Client: The target is stage VI sporulation protein F from Paenibacillaceae.

Target sequence: MRYVEYGISPELVQAVKERLKDPGLREQVKAMLQGVTKEHLQHPAAIRQLIASVSYVIDIAIDEQQTASITQFVLDQKIDPNNMFHLIKLWGMFR

Starting nanobody: QVKLEESGGGLVQAGRSLRLSCAASEHLYNVLLLGWFRQAPGKERESVAVIRYSTNRTSYADSVKGRFTISRDNAKKTLYLQMNSLKPEDTAVYYCAAFKDTYDLETSWGQGTQVTVSS

A model of the two together, with the target as the first chain:
Amino acid sequence: MRYVEYGISPELVQAVKERLKDPGLREQVKAMLQGVTKEHLQHPAAIRQLIASVSYVIDIAIDEQQTASITQFVLDQKIDPNNMFHLIKLWGMFR
Amino acid sequence: QVKLEESGGGLVQAGRSLRLSCAASEHLYNVLLLGWFRQAPGKERESVAVIRYSTNRTSYADSVKGRFTISRDNAKKTLYLQMNSLKPEDTAVYYCAAFKDTYDLETSWGQGTQVTVSS
Repeated sequence: MRYVEYGISPELVQAVKERLKDPGLREQVKAMLQGVTKEHLQHPAAIRQLIASVSYVIDIAIDEQQTASITQFVLDQKIDPNNMFHLIKLWGMFR
Repeated sequence: QVKLEESGGGLVQAGRSLRLSCAASEHLYNVLLLGWFRQAPGKERESVAVIRYSTNRTSYADSVKGRFTISRDNAKKTLYLQMNSLKPEDTAVYYCAAFKDTYDLETSWGQGTQVTVSS
């Protein structure tokens, strides 16, 4: 299922990509995500905290509607960061 | 964009082995995952084996576990797929791919190499 069907703004996705052209910001976000577990990504509160942390680091405001949309998307994908086939699927969605 | 080139495909009898190679045009940077994929006629492309660049942790499709081994030689900029105990259902075009953690989530694909397993 594509992220736009969850109400996630393509403009937001593009804005995030633009900020991540800065290698310093990209490395900060990567470091932040390195500790994220499958269990974190099954709890709405943990997902919301992660969204807020990333929003702060890249200096992009993410409103409540977008936060809710992203949260539901992440829950539905049942992401296991240790399952490399899951990561490949995500690569295709956001490329 | 890095260029990937597969080699080592061919016609082989069931039960035999082949080793596929994937040569990169330049040293790989910002790569999260490297993998082998295959596509048989009339079917969707499927993941075969994947290696995580930073840890060398591997994962395999159930259909190839115990028979195929993914590996790499960083000095030679080459990814390998050792394919043992080949079966006719392994017949496909095999592709290598590199998945980068760049801002645009860059993915590079090879052009593919044909593997045909006769019974």

The structures and outcomes discussed here are a model's predictions, plausible but not confirmed by measurement.

The first step puts glycine in place of the nanobody's Thr102, in CDR3. What happens?

Consultant: Computed binding goes down. Threonine only grazes the target's Arg26, and glycine has no steady partner. Other CDR3 contacts disappear, including a backbone hydrogen bond from Lys100 to the target's Trp91, so the loop may shift.

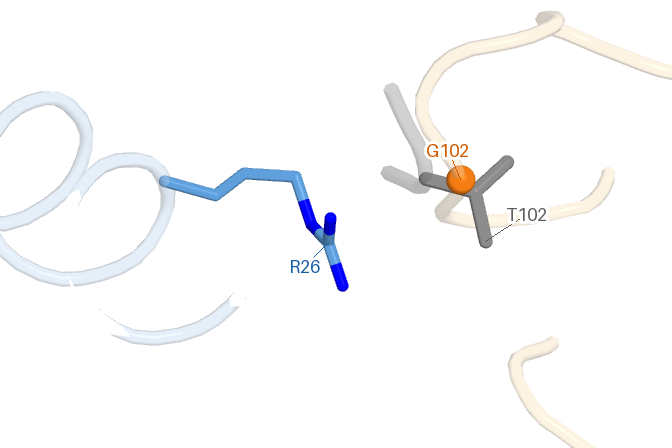
Glycine in place of Thr102 near target Arg26, with the old side chain gray, the new residue orange and the target blue. Each close-up shows one of several predicted models, with close polar atoms joined by dashes; the text goes by what most predictions agree on, which may be fewer bonds.

Client: What about histidine in place of Arg52 in CDR2, with aspartate in place of Phe99 in CDR3?

Consultant: The pair is predicted to bind much more weakly, with no reliable placement on the target. Originally, Arg52 rests against the target's Met84, and Phe99 against its Ile88 and Trp91. A charge plausibly suits that greasy patch poorly, but either mutation could be responsible.

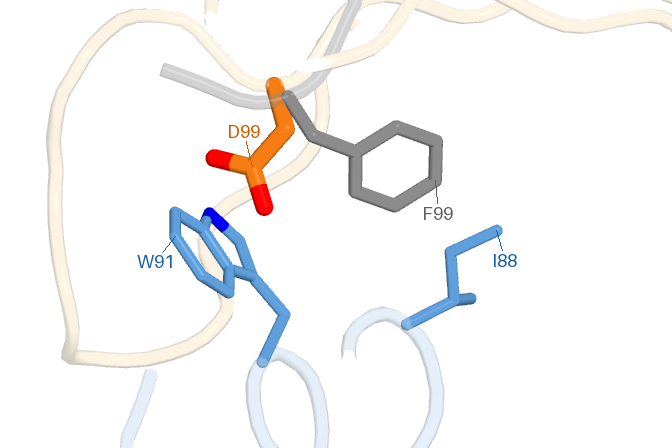
Aspartate in place of Phe99, overlaid on the baseline pose beside target Ile88 and Trp91.

Client: And lysine in place of Leu105, in CDR3?

Consultant: That is expected to reduce affinity sharply. Leucine nestles against the target's Trp91 and Phe94, whereas lysine yields no convincing complex. These rings seem to prefer a compact, nonpolar neighbor.

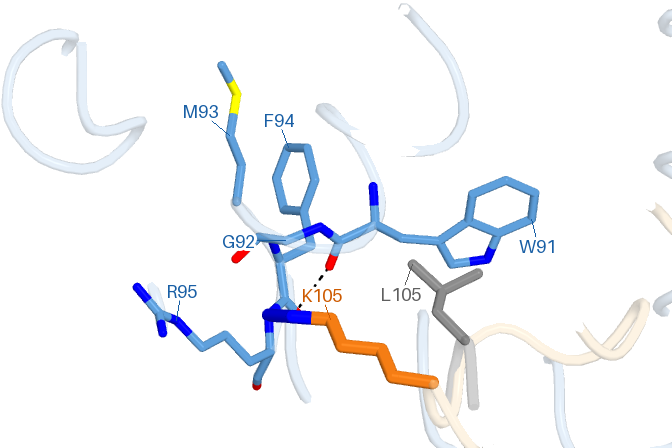
Lysine in place of Leu105, with target Trp91, Phe94 and Arg95.

Client: How does aspartate in place of Leu33, in CDR1, fare?

Consultant: Computed binding falls steeply. Leucine covers the target's Met84 and Ile88, and with aspartate the binding arrangement becomes uncertain. Burying a carboxylate against those hydrophobic side chains is probably costly.

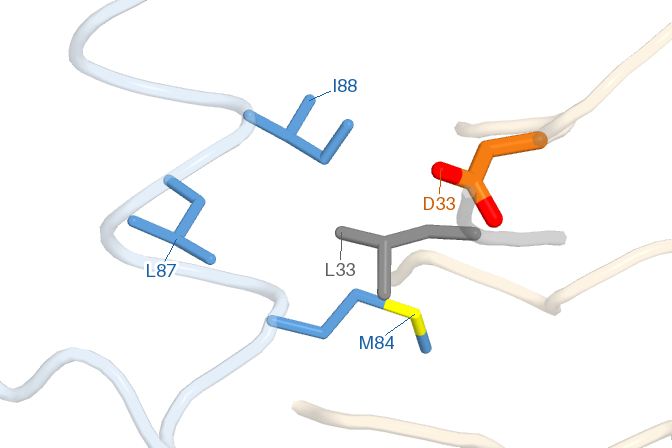
Aspartate in place of Leu33, with target Met84, Leu87 and Ile88.

Client: What about aspartate in place of Thr102?

Consultant: It is predicted to bind more weakly. Like threonine, aspartate merely brushes the target's Arg26, forming no salt bridge despite the opposite charges. The contacts do not explain the loss.

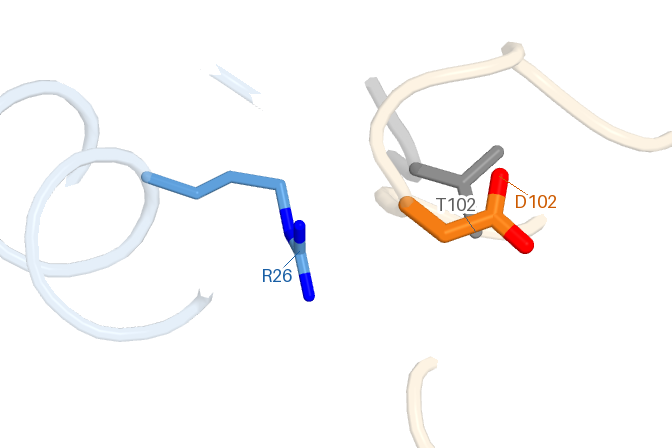
Aspartate in place of Thr102, near target Arg26.

Client: Suppose CDR3 takes proline in place of Tyr103 and serine in place of Glu106?

Consultant: Together they are expected to enhance affinity, and both enter the baseline. Proline keeps tyrosine's contacts with the target's Leu20 and Lys21 and adds its Lys17. Serine, like glutamate, hardly reaches the target's Trp91. In CDR2, Arg57 gains a hydrogen bond to the target's Asn82, and Ser59 to its Met84 backbone. Proline may steady the loop, but neither mutation can be credited alone.

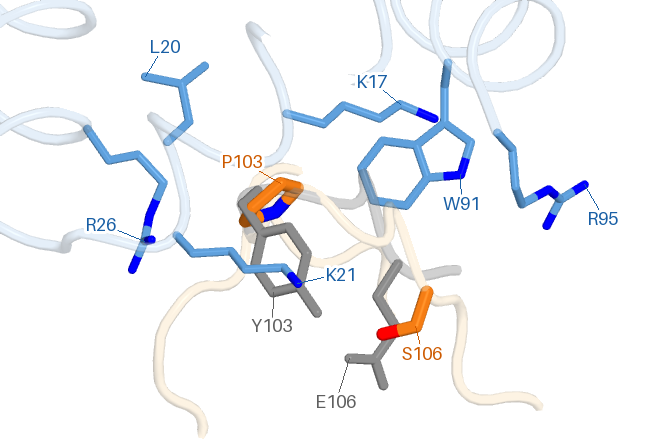
Proline in place of Tyr103 and serine in place of Glu106, with target Lys17, Leu20, Lys21 and Trp91.

Client: And glutamine in place of both Asp104 and Thr107, also in CDR3?

Consultant: Computed binding goes down. Position 104 stays peripheral, while position 107 trades hydrogen bonds to the target's Trp91 and Arg95 for simple packing. A new backbone hydrogen bond from the binder's Leu105 to that arginine apparently does not offset the pair's cost.

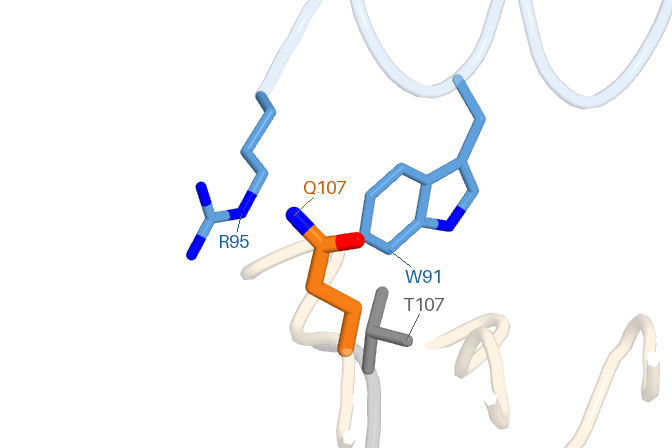
Glutamine in place of Thr107, with target Trp91 and Arg95.

Client: What does serine in place of Thr107 do?

Consultant: This design is predicted to bind more tightly and becomes the baseline. Serine lies against the target's Trp91 without threonine's hydrogen bonds to that residue and Arg95. Those bonds therefore look dispensable, though the contacts leave the gain unexplained.

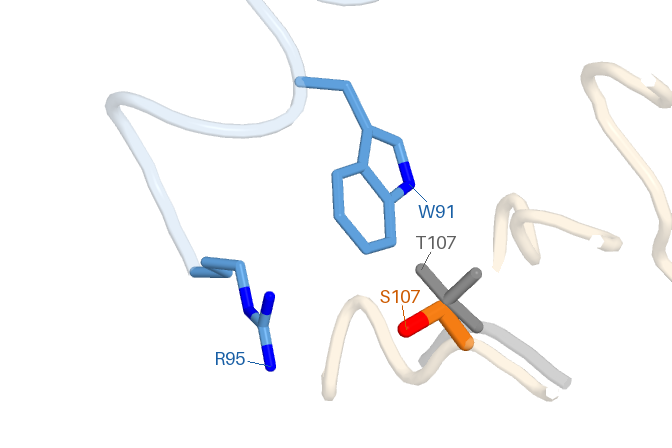
Serine in place of Thr107, with target Trp91 and Arg95.

Client: How about isoleucine in place of Arg57, with tyrosine in place of Pro103?

Consultant: Predicted binding is far weaker, and no dependable pose emerges. In the baseline, Arg57 hydrogen-bonds to the target's Asn82, which isoleucine's side chain cannot do, and Pro103 meets its Lys17, Leu20 and Lys21. The starting design accommodates Tyr103, but this step cannot separate the two effects.

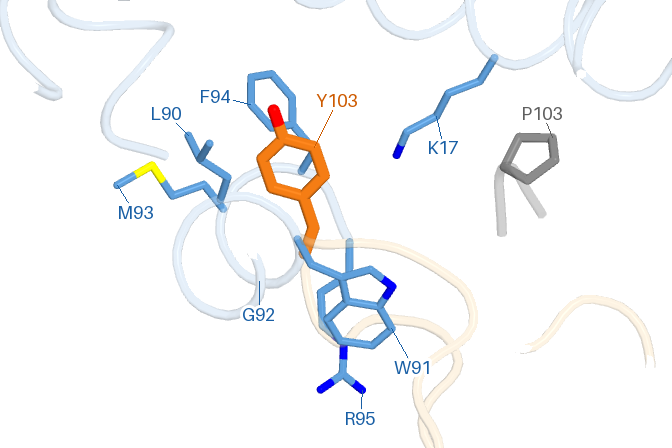
Tyrosine in place of Pro103, overlaid on the baseline pose with target Lys17, Trp91, Phe94 and Arg95.

Client: What does glycine in place of Thr102 do on this baseline?

Consultant: Computed binding goes up, and the mutation is kept. Position 102 still only skims the target's Arg26, but the binder's Asn30 now hydrogen-bonds to that arginine. Its Asp104 gains a salt bridge to the target's Lys21, and its Asp101 leans on the target's Lys30, while Pro103 leaves the target's Lys17 and Leu20. Since the same mutation hurts the starting design, glycine's flexibility seems useful only in the altered loop.

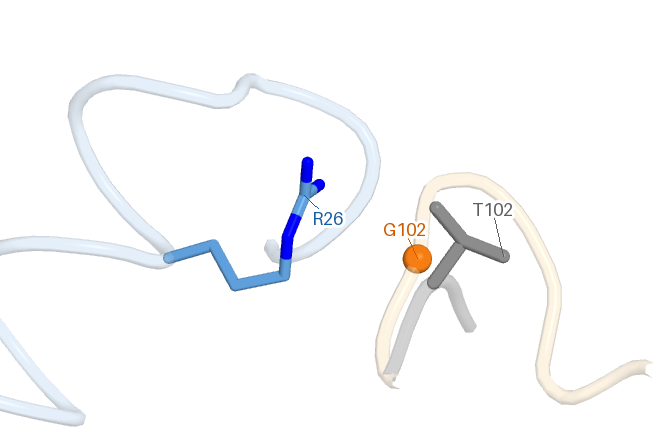
Glycine in place of Thr102, near target Arg26.

Client: And phenylalanine in place of Leu105?

Consultant: It is expected to reduce affinity greatly. The ring retains leucine's contacts with the target's Trp91, Phe94 and Arg95 and reaches its Lys17. Some packing is gained elsewhere, but the binder's Asn30, Arg52 and Asp101 lose contacts with the target's Arg26, Leu87 and Lys30, respectively. The different shape may nudge the whole interface.

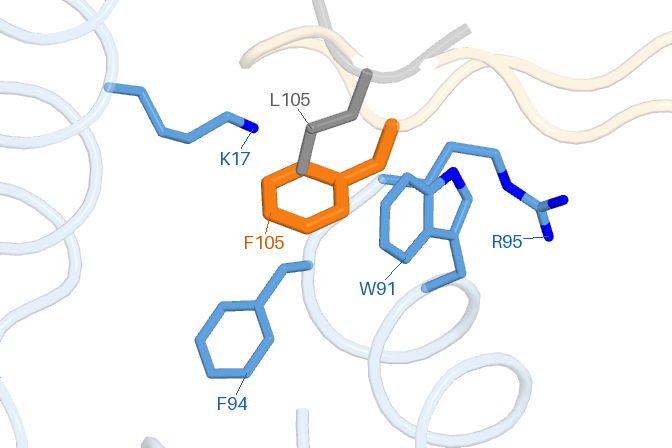
Phenylalanine in place of Leu105, with target Lys17, Trp91, Phe94 and Arg95.

Client: What about methionine in place of Phe99, plus serine in place of Gly102?

Consultant: Computed binding drops a long way. Methionine keeps the contact with the target's Trp91 and adds its Ile88, while position 102 stays marginal. However, the binder's Asn30 loses its hydrogen bond, and its Leu33 and Arg52 leave the target's Leu87. These indirect losses may matter, whichever mutation causes them.

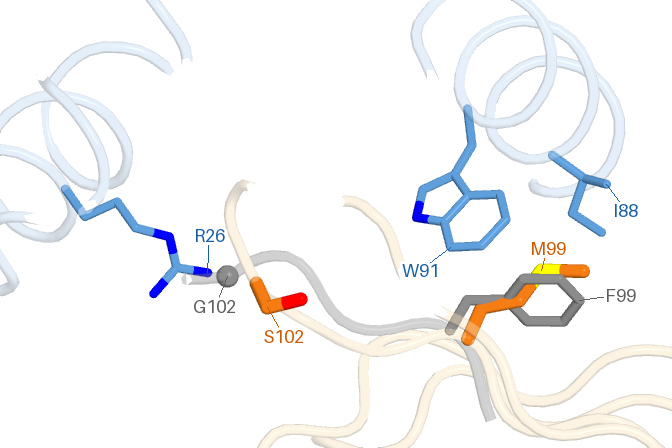
Methionine in place of Phe99 and serine in place of Gly102, with target Arg26, Ile88 and Trp91.

Client: How does glutamine in place of Arg57 fare?

Consultant: Predicted affinity is about unchanged, so the baseline keeps arginine. Glutamine preserves the hydrogen bond to the target's Asn82 and also touches its Met84, suggesting that a positive charge is unnecessary here.

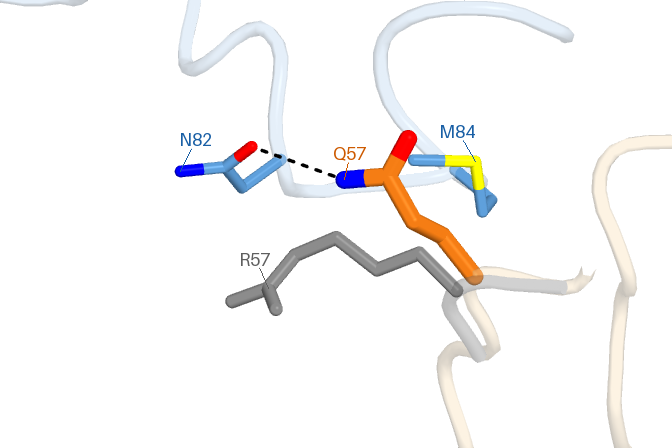
Glutamine in place of Arg57, with target Asn82 and Met84.

Client: And isoleucine in place of Leu33, with aspartate in place of Leu105?

Consultant: That variant is predicted to bind far more weakly, without a well-defined complex. In the baseline, Leu33 fits against the target's Met84, Leu87 and Ile88, and Leu105 against its Trp91, Phe94 and Arg95. Charge at 105 is a reasonable suspect given the lysine result, though isoleucine's different branching could contribute.

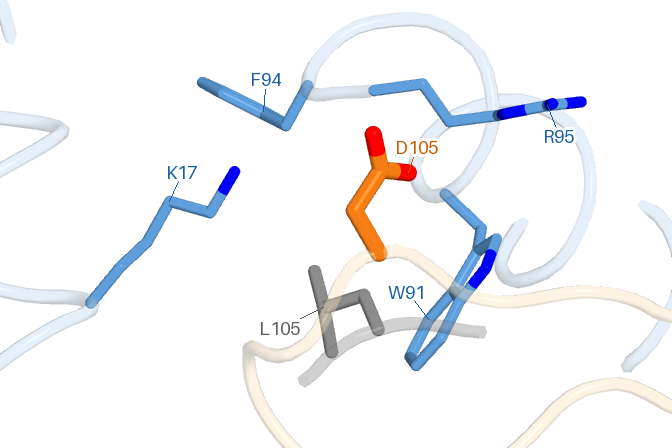
Aspartate in place of Leu105, with target Lys17, Trp91, Phe94 and Arg95.

Client: What happens with glycine in place of Ser59?

Consultant: Computed binding goes down. Serine hydrogen-bonds to the target's Met84 backbone and sits against that residue and Phe85. Glycine loses the bond and scarcely reaches either, so the small hydroxyl side chain appears useful.

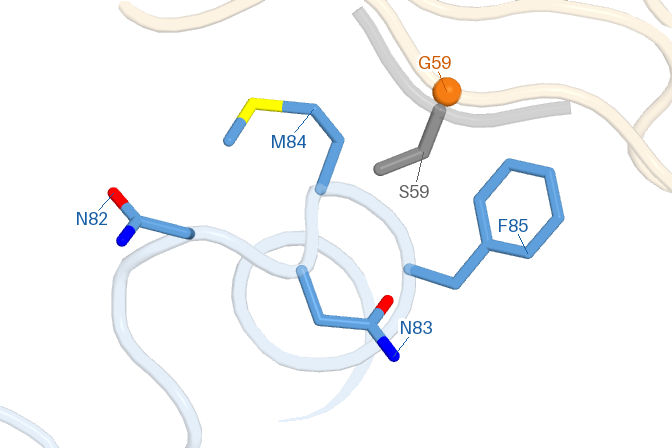
Glycine in place of Ser59, with target Met84 and Phe85.

Client: What about glutamine in place of Leu33, alongside phenylalanine in place of Leu105?

Consultant: They are expected to reduce affinity severely. Both leucines normally cover hydrophobic target surfaces, and this variant cannot be placed with confidence. Phenylalanine is already damaging alone, so the cost of polar glutamine remains unclear.

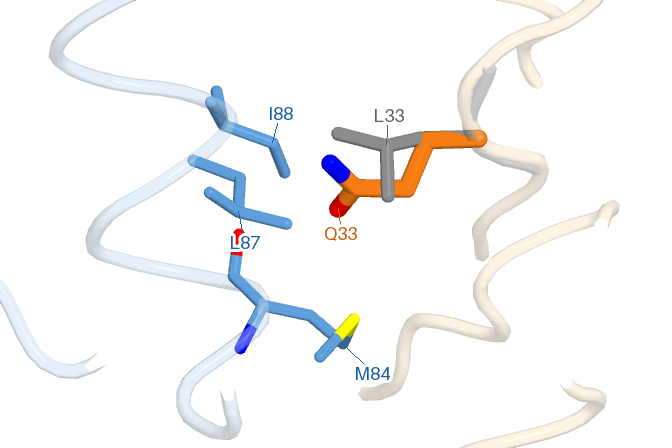
Glutamine in place of Leu33, overlaid on the baseline pose with target Met84, Leu87 and Ile88.

Client: And tryptophan in place of Leu105?

Consultant: It is predicted to bind more weakly. Tryptophan keeps the target's Arg95 but abandons its Trp91 and Phe94 for Lys17 and Leu20, and the binder's Asp104 loses its salt bridge. The penalty is milder than phenylalanine's, so fit probably matters more than size alone.

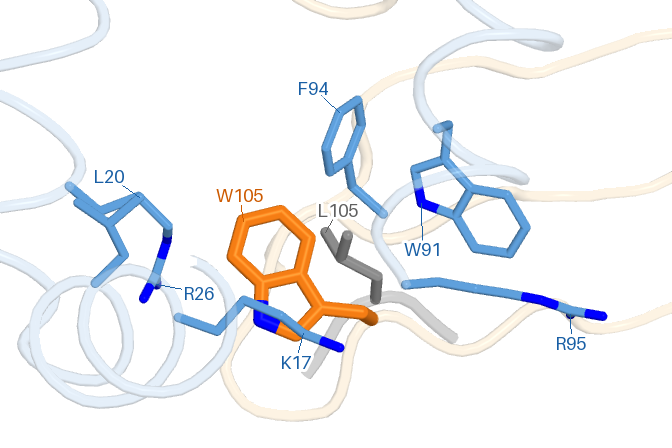
Tryptophan in place of Leu105, with target Lys17, Leu20, Trp91, Phe94 and Arg95.

Client: How about glycine in place of Leu33?

Consultant: Computed binding goes down sharply. Leucine's packing against the target's Met84, Leu87 and Ile88 shrinks to a glancing contact with Met84, probably leaving a gap. The binder's Asp101 also loses its salt bridge to the target's Arg26.

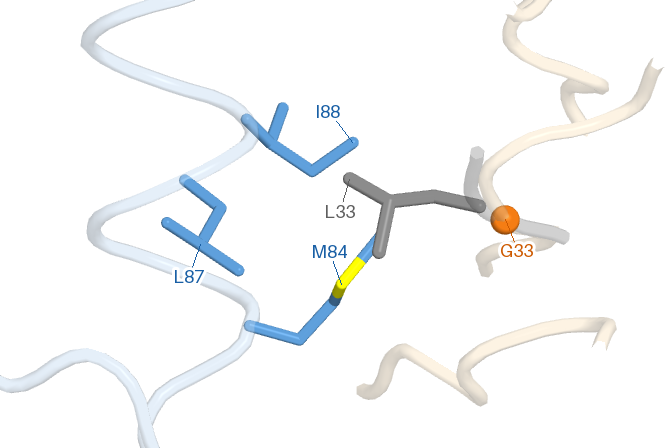
Glycine in place of Leu33, with target Met84, Leu87 and Ile88.

Client: Which design comes out best?

Consultant: The one carrying Gly102, Pro103, Ser106 and Ser107. It is predicted to bind far more tightly than the start, with a confidently modelled interface.

Its sequence: QVKLEESGGGLVQAGRSLRLSCAASEHLYNVLLLGWFRQAPGKERESVAVIRYSTNRTSYADSVKGRFTISRDNAKKTLYLQMNSLKPEDTAVYYCAAFKDGPDLSSSWGQGTQVTVSS

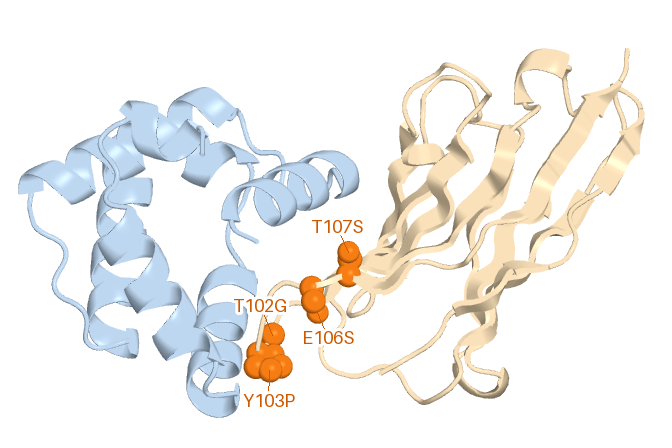
The whole final complex, with the target pale blue, the binder pale orange and side chains that differ from the start as orange spheres.

Client: What does this target want from a binder?

Consultant: The predictions favor hydrophobic cover for the target's helical Met84, Phe85, Leu87 and Ile88, supplied by the binder's Leu33, Phe37 and Val50, with Ser47 and Arg52 alongside. The target's Trp91 meets the binder's Phe99 and Leu105, and that leucine also covers the target's Phe94.

Around this core, they favor serine at binder position 59, a hydrogen-bonding arginine or glutamine at 57, and a loop that presents Asp101 to the target's Arg26 and Lys30, and Asp104 to its Lys21. The predicted gains all come with smaller CDR3 residues: Pro103 and Ser106 together, Ser107, and Gly102 once the others are present.

They argue against aspartate or glycine at 33, charged or aromatic residues at 105, glycine at 59 and aspartate at 102. Phe99 is safest retained, although its replacements appear only alongside other mutations.